An aspartate on a loop, with arginines and asparagines nearby, marked the binding site on this target, a pentapeptide repeat-containing protein from Lentisphaerota. The binder was a nanobody.

Target sequence, possibly a single domain: MKTLTLIILLSFFAMQIYAYKEADLLRLLDTGSCPLGDLSGVDLSFRNLDGANLGMAHLEGANLTGASLRAVNLSMAYLEGANLSRSDLRDSNLRKVNFSDADLFLANLEGSNVEGAVFYNARNVNFNGTRGAVFWEIDYPEKE

Starting nanobody: EVQLVESGGGLVQAGGSLRLSCVASGIIISEETMAWYRQPPGNERDWVATISRSGAYYADSVKGRFTVSRDNAKNTLYLQMNSLEPEDTATYYCWDIFNEIWGQGTLVTVSS

Predicted complex (target, then binder):
């Protein structure tokens, strides 16, 4: 029973479009630089990625729980559905990032530039200390 | 107009040291997050180091050997490179990550 349930869950997960490229993950971990990287669905939880370059990277559905992402370049990255809970994004370039459906519970965005970023259906966003936020686009938080 | 001008590159023997400079105009460097990148011959640009208001961060390959710093009075970013290895041979660029502005680069060649 548990083995069949696990196989079914893995099969459903594999049917999602989120599939990272192993070479891109290794390049990121080795060099701190993987712009345009195919990192969808990757587990980078609790990793130290401070200063990394992830511009235009595909991180849809990635697990970034508790990651240290201080002073990173994520400009124009795709973070739809990503888990960024408890992450540290201070002093980062978040311009034009797509955070749609992302979880930002207790994420620290202080000092980051969020100009042009999309927060459609994002959860728990704290804009304190950010630059470039457009308030009228964030006036309608989801009810809990 | 924002401009970043790197200098200080050259030929150096393995084990040697070099200090790169990046003079900024059109921005206040102390208010930005600034980075050094390098492009080895025939390869893509790789991240080297970043300095922000909160601290300095380094790629694993350069930790303990390279130090990023800035002189706010001169609006200048520095990269002190010690214990240089042939693998450090590259064109080095400074980069303002908030404004997404690159300098022209300065070539560092480390001979064995």
């Amino acid at each position: 029973m548990k083995t069949l349930t696990l196989i079914i869950l893995l099969s459903f997960f594999a049917m999602q479009i989120y599939a990272y490229k192993e070479a891109d993950l290794l390049r990121l971990l080795d060099t701190g630089s993987c712009p345009l990287g195919d990192l969808s669905g990757v587990d980078l939880s609790f990793r130290n990625l401070d200063g990394a370059n992830l511009g235009m990277a595909h991180l849809e559905g990635a697990n970034l729980t508790g990651a240290s992402l201080r002073a990173v370049n994520l400009s124009m990255a795709y973070l739809e559905g990503a888990n960024l809970s408890r992450s540290d994004l201070r002093d980062s370039n978040l311009r034009k990032v797509n955070f749609s459906d992302a979880d930002l519970f207790l994420a620290n965005l202080e000092g980051s530039n969020v100009e042009g970023a999309v927060f459609y259906n994002a959860r728990n966003v704290n804009f304190n200390g950010t630059r470039g936020a457009v308030f009228w686009e964030i006036d309608y938080p989801e009810k809990e | 107009e924002v401009q970043l001008v790197e200098s200080g590159g050259g030929l150096v023997q393995a084990g040697g040291s070099l200090r790169l400079s990046c003079v900024a105009s059109g921005i206040i460097i102390s208010e930005e997050t600034m980075a050094w990148y390098r492009q080895p011959p025939g390869n893509e640009r790789d991240w080297v180091a970043t300095i922000s208001r909160s601290g300095a961060y380094y790629a694993d390959s350069v930790k303990g050997r390279f130090t990023v710093s800035r002189d706010n009075a001169k609006n200048t970013l520095y990269l002190q490179m010690n214990s240089l290895e042939p693998e450090d041979t590259a064109t080095y660029y400074c980069w303002d990550i908030f404004n997404e502005i690159w300098g022209q680069g300065t070539l560092v060649t480390v001979s064995s």

All structures and changes in binding were computed, not measured.

In the starting model, that aspartate, target Asp91, met binder Thr33 in CDR1, Ser52 and Ser54 in CDR2, and Phe98 in CDR3. The binder's framework added salt bridges to target Arg27. Each step made swaps in the parent sequence, meaning the best nanobody so far, and was judged against it.

## Step 1: Two new charges

The swaps p.Ser54Lys + p.Trp95Asp were strongly disfavored by the calculation. Binder Ser54 had hydrogen-bonded to target Arg70 and Asp91, while Trp95 in CDR3 had rested against target Asn73. The variant could not be placed reliably, so its contacts were unknown.

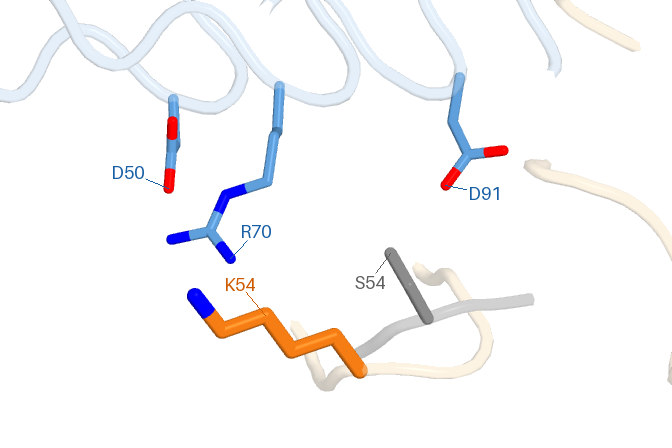
The p.Ser54Lys swap, with the old side chain gray, the new one orange, and target Asp50, Arg70 and Asp91 blue. Here and below, any dashes link polar atoms that lie close in one sampled model; the discussion ignores those that don't recur across predictions.

## Step 2: Isoleucine and glycine

Together, p.Thr33Ile + p.Tyr57Gly were predicted to weaken binding greatly. Binder Thr33 had hydrogen-bonded to the backbone of target Asp91, and Tyr57 in CDR2 had covered target Asp50, Arg70 and Ala71. No dependable complex emerged, perhaps because isoleucine lacks a hydroxyl and glycine has nothing to replace a ring.

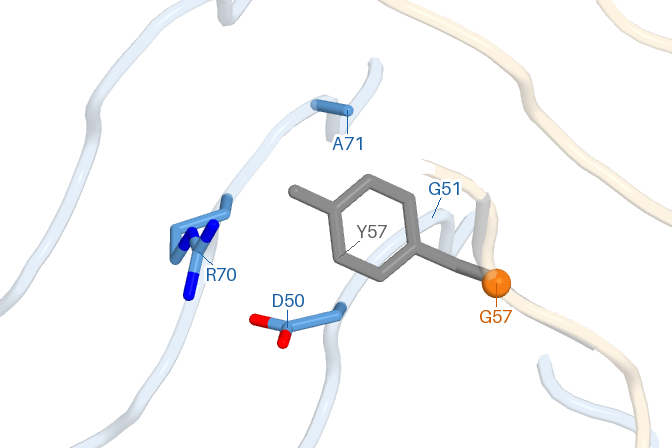
The p.Tyr57Gly swap, overlaid on the parent's pose, with target Asp50, Gly51, Arg70 and Ala71.

## Step 3: The CDR2 hydroxyls

The pair p.Ser54Arg + p.Tyr57Phe came out far behind in the prediction. Both swaps removed hydroxyls that had bonded to target Arg70. The new geometry was uncertain, but an added arginine may also have repelled that residue.

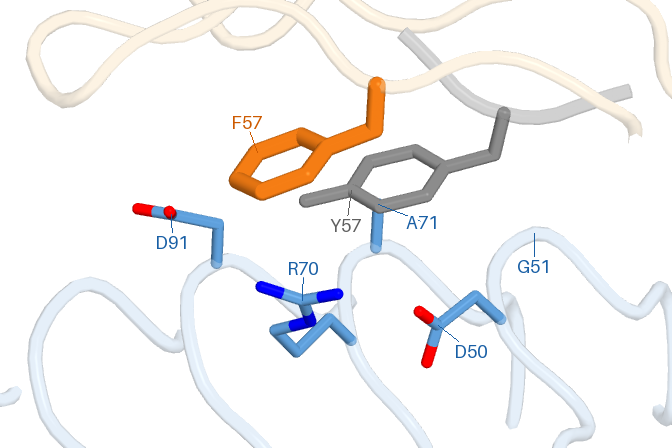
The p.Tyr57Phe swap beside target Asp50, Arg70, Ala71 and Asp91.

## Step 4: Glycine and proline

The calculation disfavored p.Ser52Gly + p.Ile97Pro. Binder Ser52 had touched target Asp91, and Ile97 in CDR3 had made a backbone hydrogen bond to target Asn93. Glycine loosens a backbone, while proline constrains it and lacks an amide hydrogen. Either might have disturbed its loop, though the model was too uncertain to tell.

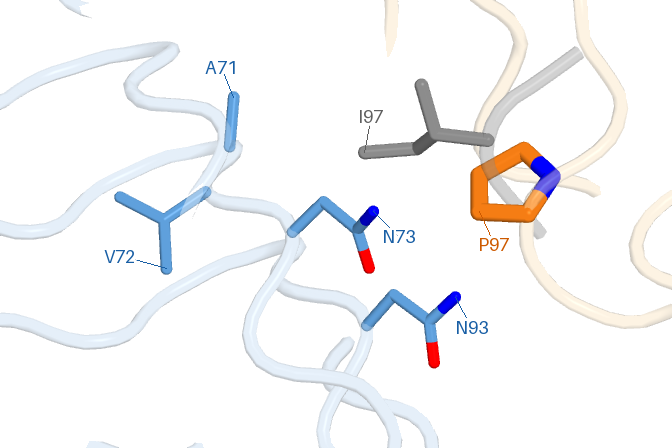
The p.Ile97Pro swap with target Ala71, Val72, Asn73 and Asn93.

## Step 5: Nonpolar residues in CDR3

The swaps p.Trp95Met + p.Ile97Leu were predicted to improve binding. Binder Met95 only grazed target Asn73, but binder Leu97 kept the backbone bond to target Asn93 and extended its packing to target Ala71, Val72 and Asn73.

Elsewhere, binder Tyr57 gained a hydrogen bond to target Asp91, binder Thr33 and Trp47 lost theirs to the target backbone, and binder Tyr37 stopped packing against target Asn53. Leucine, which branches farther from the backbone than isoleucine, may have fitted this surface better, but neither swap was tested alone. Both entered the parent sequence.

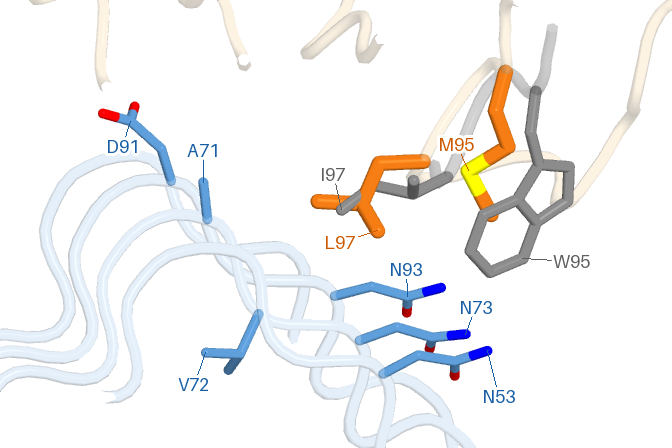
The p.Trp95Met + p.Ile97Leu swaps with target Ala71, Val72, Asn73 and Asn93.

## Step 6: An acid and an amide

With p.Thr33Asp + p.Ser54Asn, predicted binding weakened sharply. In the parent sequence, binder Thr33 now only brushed target Ala71 and Asp91, and binder Ser54 bonded to the latter. The variant's placement was unclear, but setting one carboxylate near another was plausibly costly.

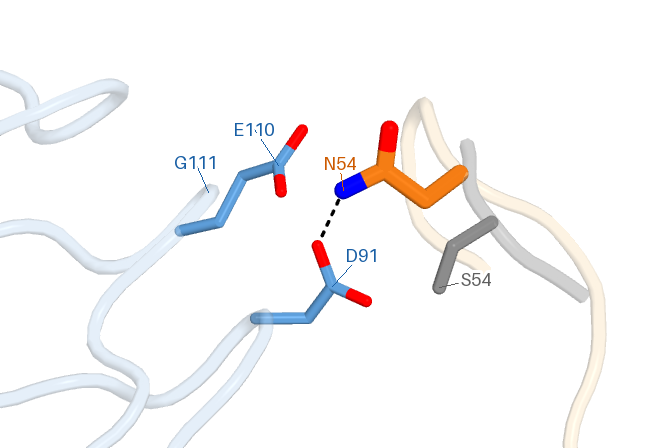
The p.Ser54Asn swap near target Asp91, Glu110 and Gly111.

## Step 7: Trading serine and tyrosine

The exchange p.Ser54Tyr + p.Tyr57Ser was predicted to be very harmful. Both original CDR2 residues had hydrogen-bonded to target Asp91. The variant kept two hydroxyls yet found no convincing fit, suggesting that each side chain's reach mattered.

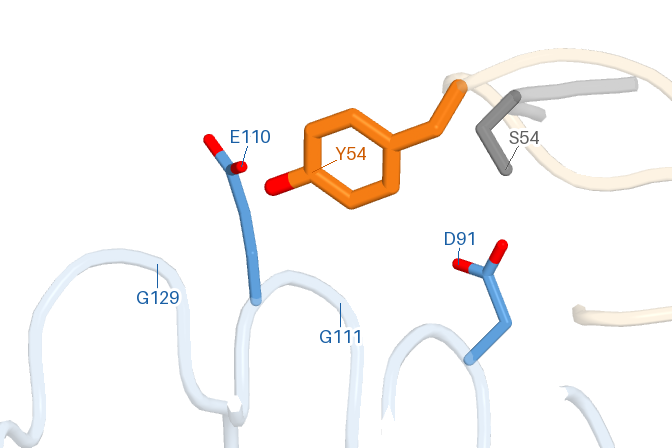
The p.Ser54Tyr swap with target Asp91, Glu110, Gly111 and Gly129.

## Step 8: Two asparagines

The prediction put p.Ser52Asn + p.Glu100Asn far behind. Binder Ser52 had bonded to target Asp91, and Glu100 in CDR3 to target Asn73 and Ser75. New contacts could not be assigned, but asparagine may have been too bulky for the first role or too short for the second.

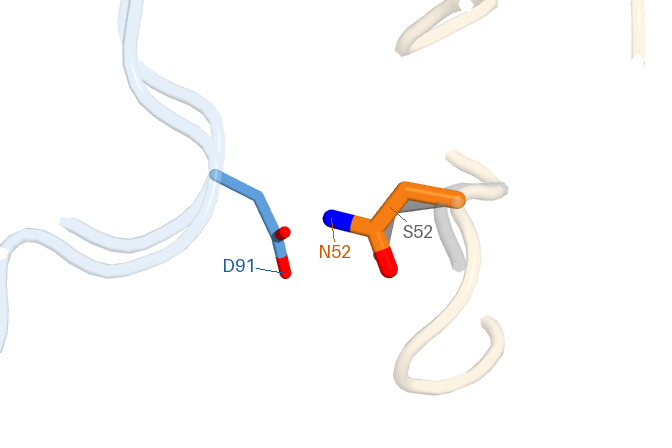
The p.Ser52Asn swap, overlaid on the parent's pose, beside target Asp91.

## Step 9: Resizing the aromatics

The swaps p.Tyr57Leu + p.Phe98Trp were predicted to impair binding severely. Binder Leu57 still met target Arg70 but lost target Ala71 and the bond to Asp91. Binder Trp98 retained target Asn113 and Arg131 while giving up Asp91, Ser92 and Asn93. This thinner coverage of the site's center probably explained the decline.

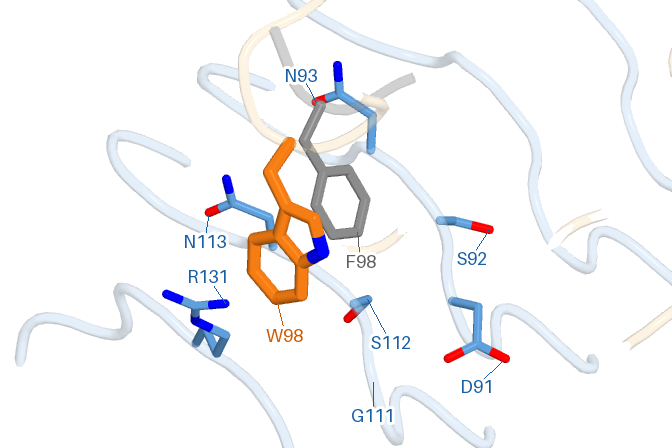
The p.Phe98Trp swap among target Asp91, Ser92, Asn93, Asn113 and Arg131.

## Step 10: Charges in CDR2

The calculation heavily disfavored p.Ser54Asp + p.Tyr57Arg. Binder Ser54 had bonded to target Asp91, and binder Tyr57 had lain against target Arg70. Each replacement could therefore have faced a like charge, although no trustworthy structure showed this.

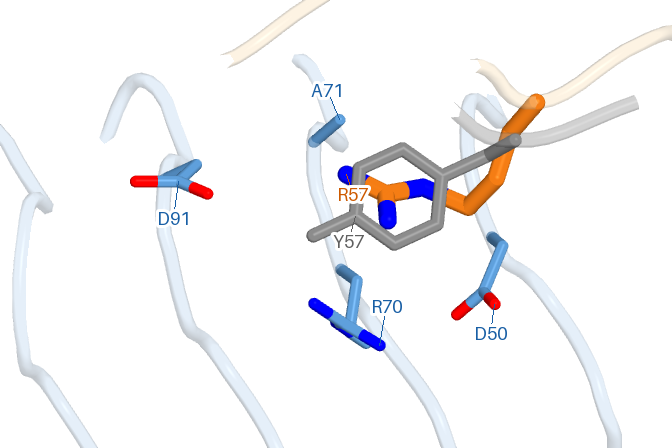
The p.Tyr57Arg swap with target Asp50, Arg70, Ala71 and Asp91.

## Step 11: Removing two charges

The pair p.Arg53Gln + p.Glu100Ser was predicted to weaken binding markedly. Arg53 in CDR2 had sat near the similarly charged target Arg131. Any relief there may have been outweighed by shortening binder Glu100, the partner of target Asn73 and Ser75. The new arrangement remained unresolved.

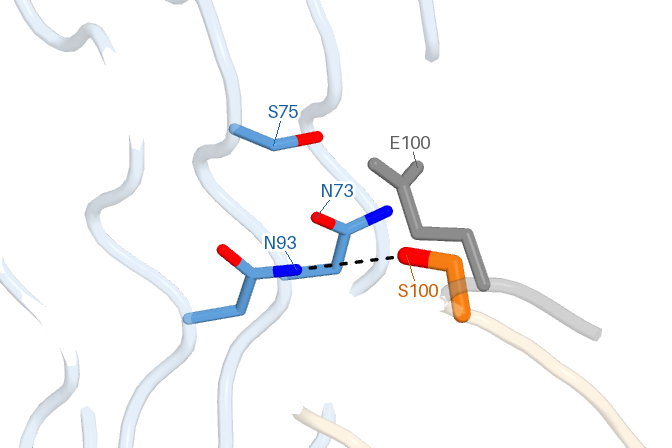
The p.Glu100Ser swap near target Asn73, Ser75 and Asn93.

## Step 12: Glutamate and phenylalanine

Combining p.Thr33Glu + p.Tyr57Phe left the design far behind in the prediction. Its docking was doubtful, but target Asp91 offered two possible reasons: it faced a new acid at binder position 33, and it lost the hydroxyl of binder Tyr57.

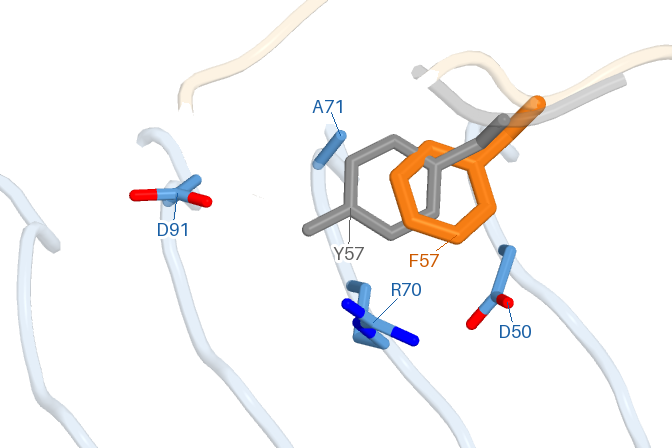
The p.Tyr57Phe swap with target Asp50, Arg70, Ala71 and Asp91.

## Step 13: Two tyrosines

The swaps p.Ser54Tyr + p.Phe98Tyr were predicted to be highly harmful. Binder Ser54 had bonded to target Asp91, while binder Phe98 had spanned a patch including target Ser92, Asn113 and Arg131. With no reliable model, and Tyr54 also present in step 7, the effect of Tyr98 itself stayed unknown.

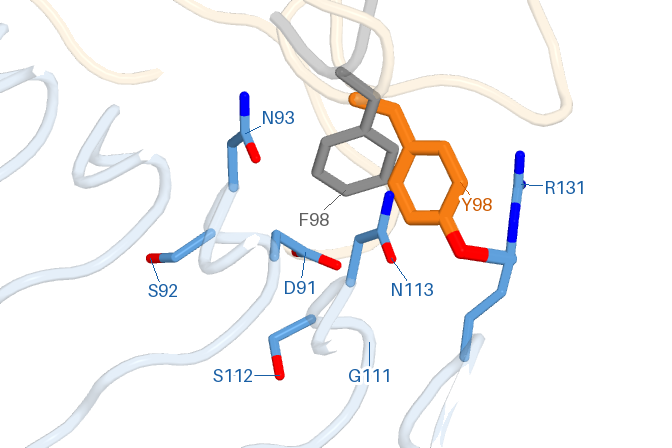
The p.Phe98Tyr swap among target Asp91, Ser92, Asn93, Asn113 and Arg131.

## Step 14: The CDR2 serines

The calculation strongly disfavored p.Ser52Asn + p.Ser54His. Both binder serines had hydrogen-bonded to target Asp91. Their replacements can also donate hydrogen bonds, so the lack of a settled fit may have reflected size or geometry.

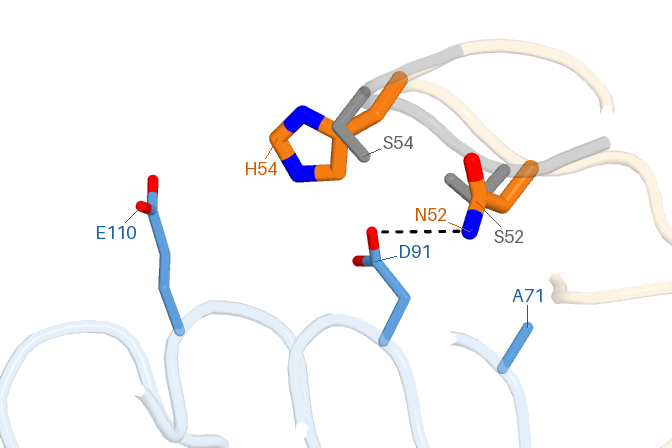
The p.Ser52Asn + p.Ser54His swaps with target Ala71, Asp91 and Glu110.

## Step 15: A more positive CDR3

Together, p.Leu97Arg + p.Glu100Ser were predicted to impair binding greatly. Binder Leu97 had nestled against an uncharged patch around target Val72, and binder Glu100 had bonded to target Asn73 and Ser75. No clear binding mode emerged; burying a charge or losing those bonds could have been responsible.

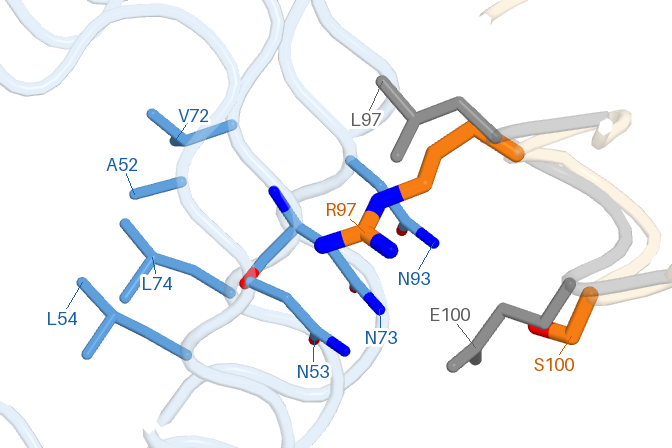
The p.Leu97Arg + p.Glu100Ser swaps, overlaid on the parent's pose, with target Val72, Asn73 and Asn93.

## Step 16: Valine and lysine

The pair p.Thr33Val + p.Arg53Lys came out far ahead in the prediction. Binder Val33 pressed against target Asp91, which threonine had only skimmed. Binder Lys53 made no lasting target contact, whereas arginine had been close to target Arg131. Binder Tyr57 and Leu97 also gained packing against target Asp91 and Ser92, respectively. Closer packing, reduced repulsion or both may have helped, and both swaps were kept.

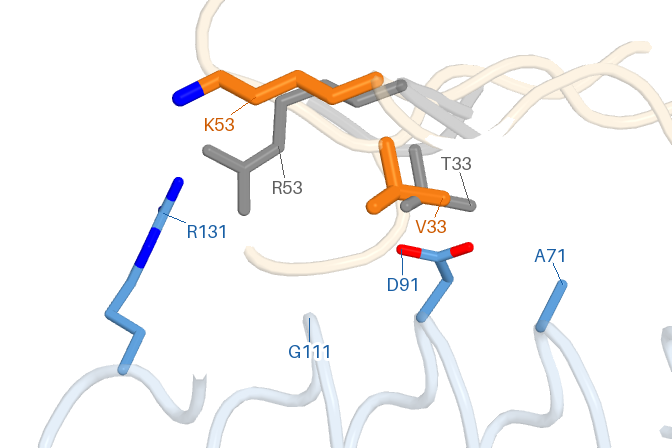
The p.Thr33Val + p.Arg53Lys swaps with target Ala71, Asp91, Gly111 and Arg131.

## What the predictions favored

The best design carried p.Thr33Val + p.Arg53Lys + p.Trp95Met + p.Ile97Leu. The calculation strongly favored it over the start, with moderate confidence in its interface.

Final nanobody: EVQLVESGGGLVQAGGSLRLSCVASGIIISEEVMAWYRQPPGNERDWVATISKSGAYYADSVKGRFTVSRDNAKNTLYLQMNSLEPEDTATYYCMDLFNEIWGQGTLVTVSS

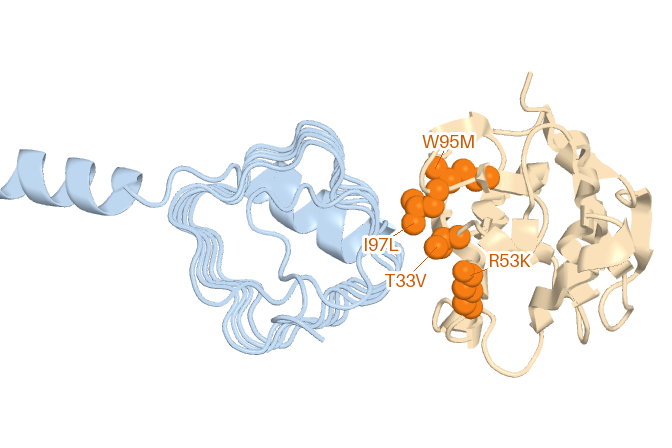
The final complex, with the target pale blue, the binder pale orange and the changed side chains as orange spheres.

The predictions favored surrounding target Asp91 with hydroxyls, from the small Ser52 and Ser54 and the aromatic Tyr57 of the binder, with a compact nonpolar Val33 alongside. In CDR3, they favored leucine at 97 against target Ala71, Asn73, Ser92 and Asn93, phenylalanine at 98 reaching target Asn113 and Arg131, and glutamate at 100 bonding to target Asn73 and Ser75. Framework contacts, including binder Glu44 with target Arg27 and binder Trp47 with target Asp50 and Gly51, persisted but were never varied.

Disfavored designs put acids near target Asp91, enlarged the CDR2 serines, replaced binder Tyr57 or Phe98, shortened binder Glu100, or placed proline or arginine at binder position 97. Because every swap came with a partner, these preferences remained inferences from pairs.